Mutating a nanobody against a Saccharospirillum DUF4168 protein

The target is a DUF4168 domain-containing protein from Saccharospirillum sp., possibly just one domain of it: MSHLKWLVTGLTLVVAAALSPAMAEDGAANVDDAQLEQFAAALTDVRDLGNEYSEQIASAESQEEARELQQEAQVEMVAAVEDTGMTVAEYNQIAEQMSQSPELMERVQTMLQ

The starting nanobody, numbered sequentially along its chain: QVQLVETGGGLVQAGGSLRLSCAASGNIFGINIMGWFRQAPGKQRELVAAITRGGSANYADSVKGRFTISRDNTKGSVYLQMNSLKPEDTAVYYCAARELGVNGSFESYWGRGTQVTVSS

Folding the sequences together gives this model.
């Protein structure tokens, strides 16, 4: 029972935002520095929340408690994204572009330093 | 995209020790949990040990006291020290990493595995 709360099988939706396949090359060129600064700030908060909630989920006494903590994490992470001035849709779009663009990923990494 | 590469598997006699290593590369910013699974022939893949970024570790009952998981957050590496090995520990060992995303769901990444064989 306790080992199940560490590695729950689930679908990742970080990359789930679907974009129309119009121009694959334009995504990285269209993210300006101000928008990317908002994204980097949101990414930092989402990561920190993920770390904090993962500790709590690891200590959960039941699957129900673990599920409730995951729901709380989602609420907090959405709020963190929106506090930067971004929508979750915008955040997910940039996250997907970053996964497909080494140049964009490197720009984000520099901002996180 | 996160890539995981396991090393340290091999053949060892019962009672012996092995240390597995796993290096993570790519977009590792969001990885919260790293761990090890194993799969013996004809059996389902099972959790062996997992560790959070903060160092909280959990183990399967069958390996408690014999195996120790540790993590280097700077390198993005996770390790499994396996002592007092038994033939029952024979399996392919997989490194795993998980990220809790903004949708509240975990994204999982898997290595291709390393064989551990314990002879009697």

All structures and effects on binding here are computed predictions, with no experimental measurement behind them.

Is the A50R mutant an improvement over the starting sequence for binding the target? No, it is predicted to be a step backward. In the binder's CDR2, A50 rests against the target's W6, whereas with arginine the complex cannot be modelled reliably. A long, charged side chain probably fits poorly where a methyl group meets an aromatic ring. The starting design remains the parent sequence, the best so far and the basis for the next mutant.

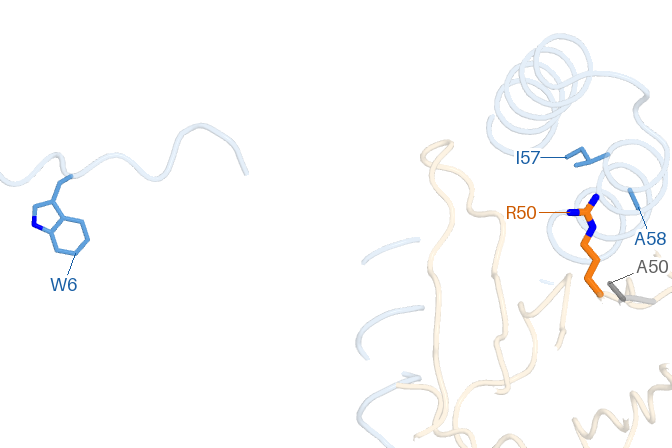
Position 50 in A50R near the target's W6, I57 and A58, with the old side chain gray, the new one orange and target residues blue. In every panel, a dashed line is a polar contact in that particular model; the discussion ignores those that don't recur across predictions.

Is S105E likely to strengthen binding? Yes, the prediction is that it does. S105 in CDR3 has no lasting contact with the target, and glutamate only grazes the target's G10 and Q70, while the binder's N103 loses a backbone hydrogen bond to the target's Q74. These contacts do not explain the gain, although the added reach and negative charge may matter. S105E joins the parent sequence.

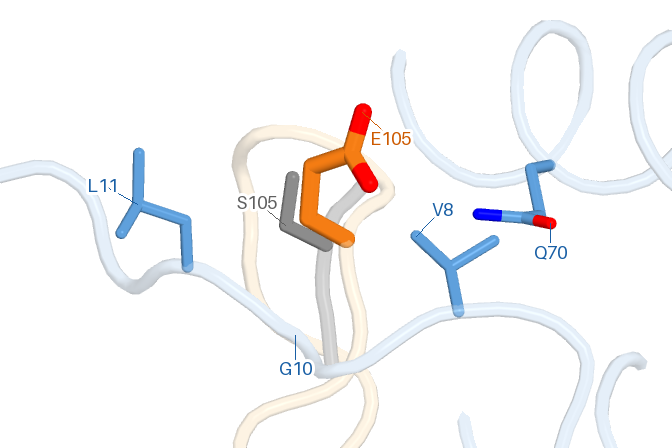
The S105E mutation beside the target's V8, G10, L11 and Q70.

Does the combination of I33L and I51S help or hurt? It hurts predicted binding, and both isoleucines stay. I33 in CDR1 lies against the target's W6 and S54, but leucine, which branches farther from the backbone, keeps only W6. Position 51 in CDR2 has no steady contact either way, though a small polar serine could leave the nanobody's own core less well filled. The binder's N103 regains its bond to the target's Q74, evidently without compensating. Either mutation could be responsible.

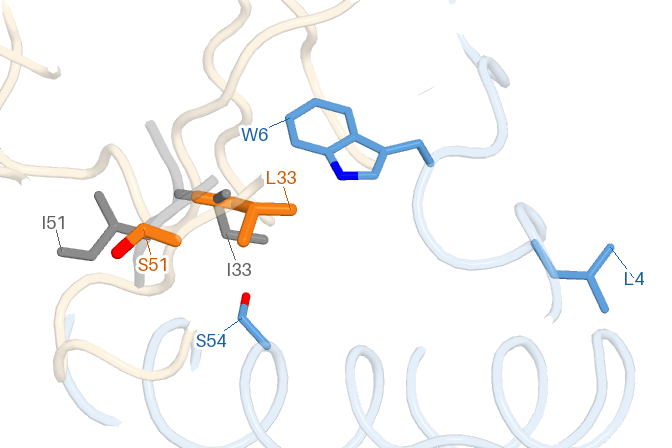
I33L and I51S with the target's L4, W6 and S54.

Does the mutant carrying G26A and I31L still hold onto the target as well as before? Yes, and in the model even better. Both positions are in CDR1, where G26 brushes the target's M105 and I31 its N51, and neither replacement makes a steady contact. The notable changes lie between them. The binder's I28 now sits against the target's L43 and M98 and forms a backbone hydrogen bond to its R47. Meanwhile the binder's N27 leaves M98, and F29 leaves the target's Q109 and L112. The gain plausibly comes from a reseated loop, though neither mutation can be credited alone. Both enter the parent sequence.

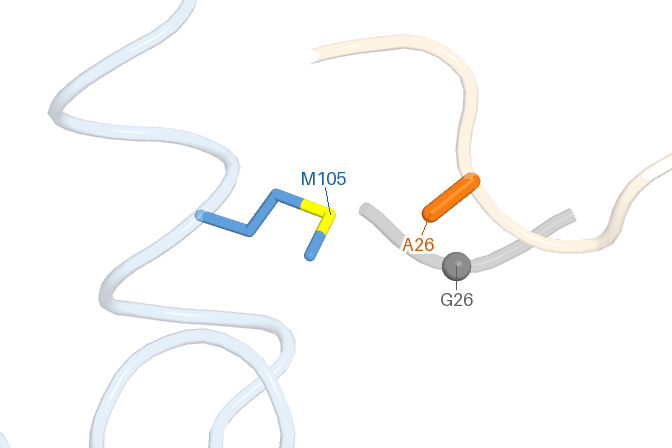
The G26A mutation near the target's M105.

What is the net effect on binding of introducing N32R and V102P? A large predicted loss, so neither is kept. In the parent, N32 of CDR1 lies on the target's G50 and hydrogen-bonds to its N51, while V102 of CDR3 nestles against its V46, M77 and Y91. The mutant docks differently, with R32 against the target's A79 and ion-paired with its D83, and P102 without a stable contact. Arginine may be too long for the original site, and proline may distort CDR3, but their effects cannot be separated.

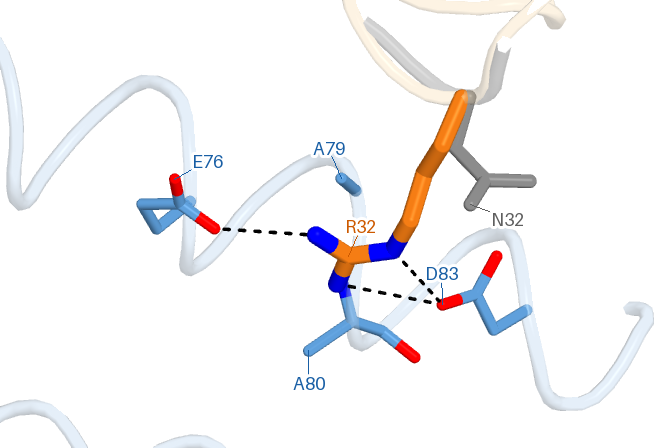
N32R with the target's E76, A79, A80 and D83, the parent superimposed on the mutant.

Is the mutant with L100I and N103F an improvement over the parent sequence? No, it is predicted to be a long step backward, and the parent stands. In CDR3, L100 covers the target's G50 and M77, while N103 only skims its L13 and Q74. With both replaced, no dependable binding arrangement emerges. Isoleucine's branch next to the backbone could spoil the fit, or the bulky phenylalanine could disturb the loop.

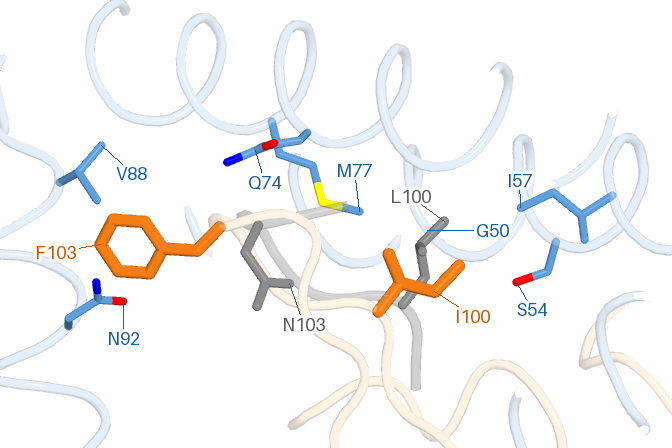
L100I and N103F among the target's G50, S54, I57, Q74, M77, V88 and N92.

Is G54D likely to strengthen binding? No, it probably weakens it, and glycine is retained. The backbone of G54 in CDR2 hydrogen-bonds to the target's E55. Aspartate instead puts a negative charge next to that glutamate, and the binder's S56 also loses its bond to E55. Repulsion is the likely cause. New contacts elsewhere, from the binder's N27 to the target's Q109 and from its F106 to the target's S54, do not make up the difference.

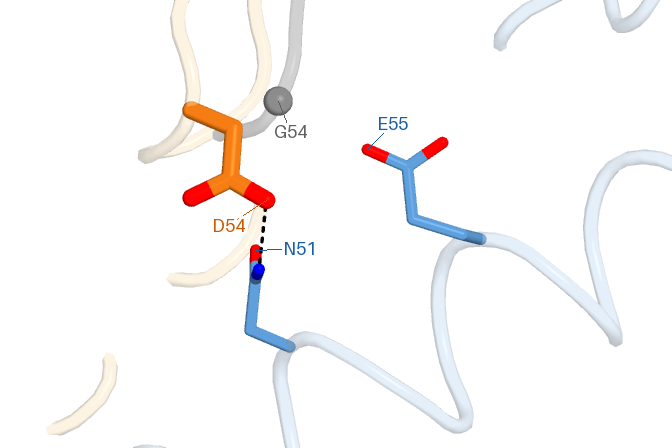
The G54D mutation beside the target's N51 and E55.

Does N32Y help or hurt? It hurts badly in the prediction and is discarded. The binder's small asparagine fits against the target's G50 while bonding to its N51, but with tyrosine the nanobody finds no convincing placement. Glycine lets a partner come very close to a helix, which probably leaves no room for a ring. This fits the earlier mutant containing arginine here, and shows that a change at position 32 alone can upset the modelled complex.

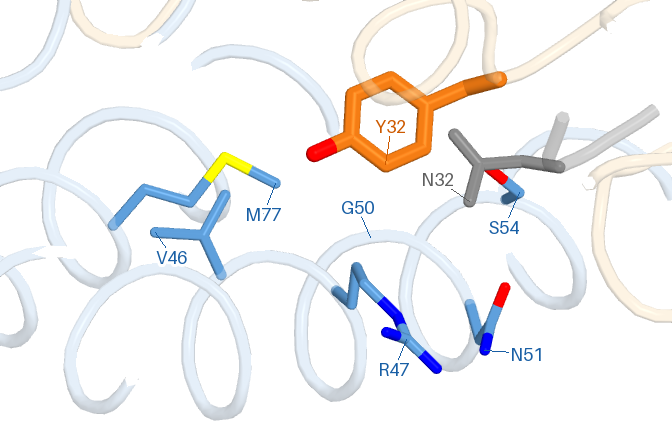
N32Y with the target's V46, R47, G50, N51, S54 and M77.

Does the I28V mutant still hold onto the target as well as before? Yes, about as well by prediction, and with no gain the parent keeps isoleucine. I28 in CDR1 touches the target's L43, M98, M105, V108, Q109 and L112, and its backbone bonds to R47. The shorter valine preserves that bond and the contacts with M105, Q109 and L112, but gives up the rest, and the binder's F29 also slips off L43. A branched hydrophobic residue seems sufficient here even if it fills less of the patch.

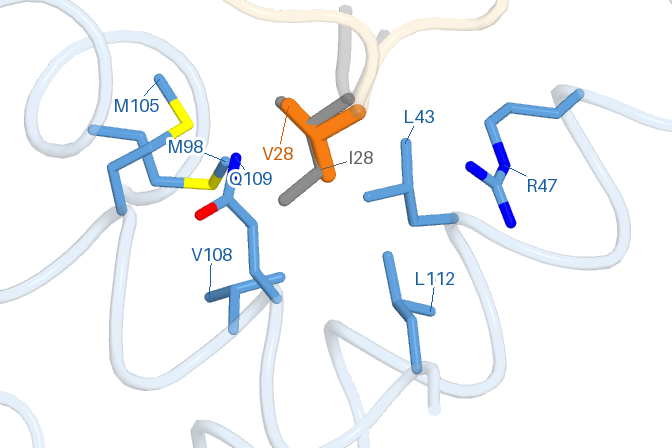
I28V against the target's L43, R47, M98, M105, V108, Q109 and L112.

What is the net effect on binding when the parent sequence is altered by R53Q? A predicted net gain. R53 in CDR2 merely leans on the target's N51, whereas glutamine keeps that contact and adds a hydrogen bond. Amides pair well because each can both donate and accept, and removing a positive charge near the target's R47 may also help. R53Q is carried into the parent sequence.

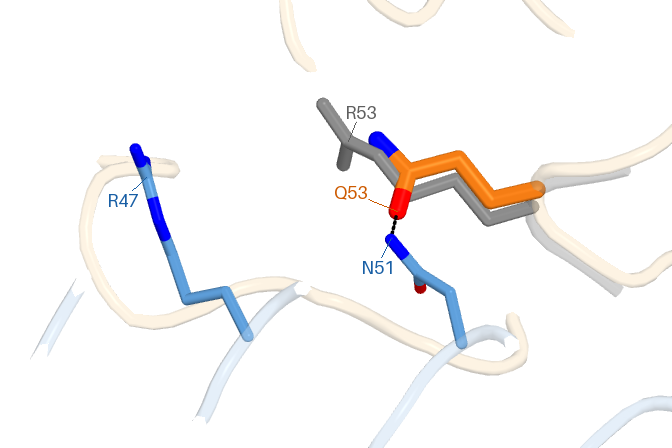
The R53Q mutation beside the target's R47 and N51.

Is the G30F mutant an improvement over the parent sequence? No, it is computed to be far worse and is set aside. G30 in CDR1 makes only glancing contact with the target's R47. Phenylalanine settles on the target's L43 and M98, but the binder's I28 loses both of those partners and its backbone bond to R47, while F29 picks up the target's L112. The new ring appears to displace a well-seated neighbour, and the loop may also need glycine's flexibility.

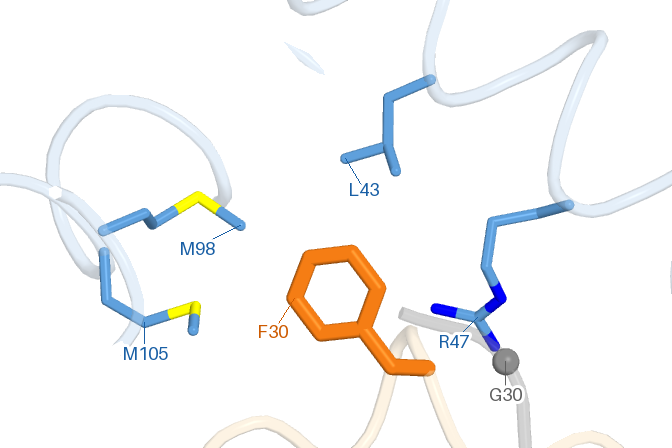
G30F with the target's L43, R47, M98 and M105.

Is A97V likely to strengthen binding? No, it is predicted to weaken it greatly, so alanine stays. A97, at the base of CDR3, has no steady contact with the target, yet the valine mutant yields no trustworthy model of the complex. Direct contacts offer no explanation. The extra bulk may disturb the nanobody's own packing and shift the loop.

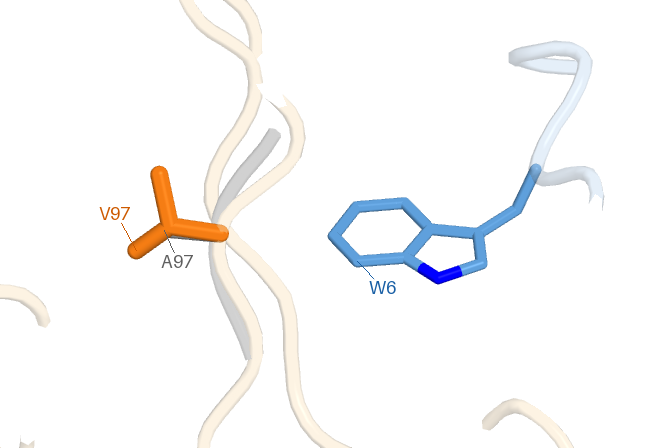
A97V and the target's W6, with the mutant superimposed on the parent.

Does G35A help or hurt? Neither, according to the prediction, and the parent is unchanged. Position 35, at the end of CDR1, stays out of steady contact with the target as either glycine or alanine. There seems to be room for a methyl group, but nothing for it to gain.

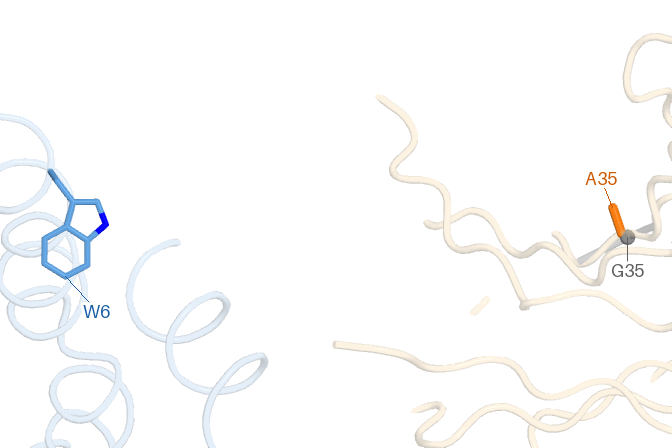
The G35A mutation shown with the target's W6.

Does the F29Q mutant still hold onto the target as well as before? No, its predicted hold is much poorer, and phenylalanine remains. F29 in CDR1 fits against the target's L43, A95 and M98, and with glutamine no clear docking position is found. A flexible polar amide is a poor substitute for a broad ring on this greasy surface, which suggests that F29 is an anchor.

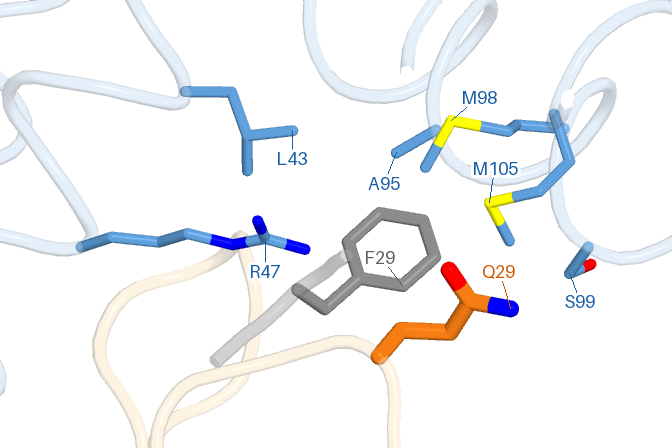
F29Q among the target's L43, R47, A95, M98, S99 and M105.

What is the net effect on binding of G54S? Essentially none is predicted, so the parent keeps glycine. Serine preserves this CDR2 position's backbone bond to the target's E55 and adds one from its hydroxyl. However, the binder's S56 loses its bond to E55, and Q53 loses its bond to the target's N51, so the changes appear to cancel. Since a small neutral side chain is tolerated, aspartate's earlier trouble was probably its charge.

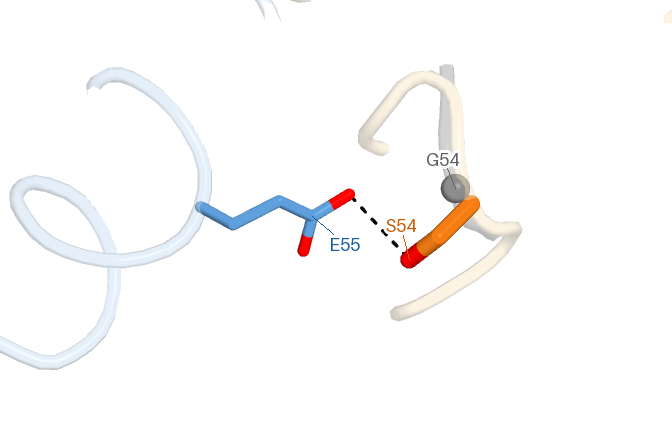
The G54S mutation beside the target's E55.

Is the L100K mutant an improvement over the parent sequence? No, the model makes it a major step backward, and leucine stays. L100 in CDR3 provides a nonpolar contact with the target's G50 and M77. With lysine the nanobody binds in another orientation, and K100 forms a salt bridge to the target's D45. Burying a charge at the original site would probably be costly. As with R32, a new salt bridge is no sign of progress when the original fit is lost.

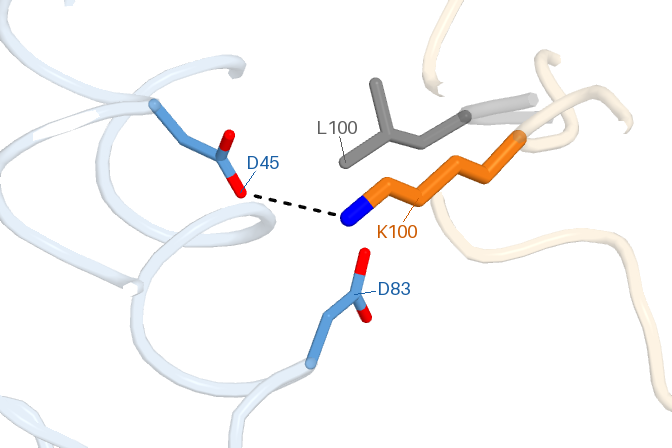
L100K with the target's D45 and D83, the parent superimposed on the mutant.

Is Q53R together with S108A likely to strengthen binding? No, the pair probably weakens it, and neither is adopted. Restoring arginine in CDR2 keeps the contact with the target's N51 but removes the hydrogen bond. In CDR3, S108 has no steady partner and alanine just brushes the target's L11. The binder's I28 also loses touch with the target's L43 and V108. The earlier result for R53Q points to arginine as a cause, though S108A may contribute.

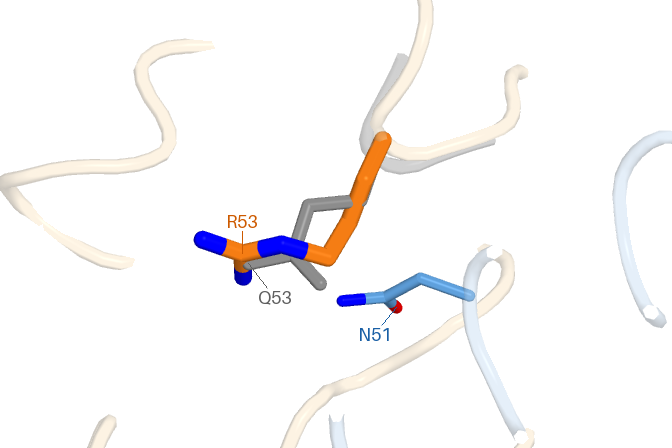
The Q53R mutation beside the target's N51.

The best design overall carries G26A, I31L, R53Q and S105E. It is predicted to bind far better than the starting nanobody, with moderate confidence in the modelled interface. Its sequence is: QVQLVETGGGLVQAGGSLRLSCAASANIFGLNIMGWFRQAPGKQRELVAAITQGGSANYADSVKGRFTISRDNTKGSVYLQMNSLKPEDTAVYYCAARELGVNGEFESYWGRGTQVTVSS

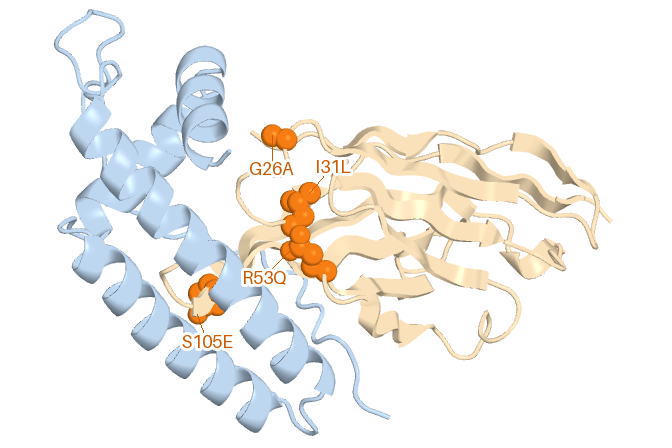
The final complex, with the target pale blue, the binder pale orange and the side chains that differ from the start as orange spheres.

Against this helical target, the predictions favor hydrophobic anchors surrounded by modest polar contacts. In CDR1, they favor an aromatic F29 on the target's L43, A95 and M98, and isoleucine or valine at binder position 28, with its backbone bonded to the target's R47. A26 and L31 are favored as a pair, with A26 resting on the target's M105 in the final model. The compact N32 suits the target's G50 and N51.

In CDR2, they favor glutamine over arginine at position 53, facing the target's N51, and a small uncharged residue at 54, where the backbone joins the binder's T52 and S56 in bonding to the target's E55. In CDR3, the favored design keeps the nonpolar L100 on the target's G50 and M77, and V102 on its V46, M77, V88 and Y91. The binder's F106 lies against the target's I57 and Q70, and in the final model E105 forms a salt bridge with the target's R67, a possible reason to prefer an acid there.

The predictions disfavor added bulk at binder positions 30, 32, 50 and 97, a polar residue in place of F29, a positive charge in place of L100, and a negative charge beside the target's E55. Above all, they favor keeping the existing anchors seated over adding a contact that displaces them.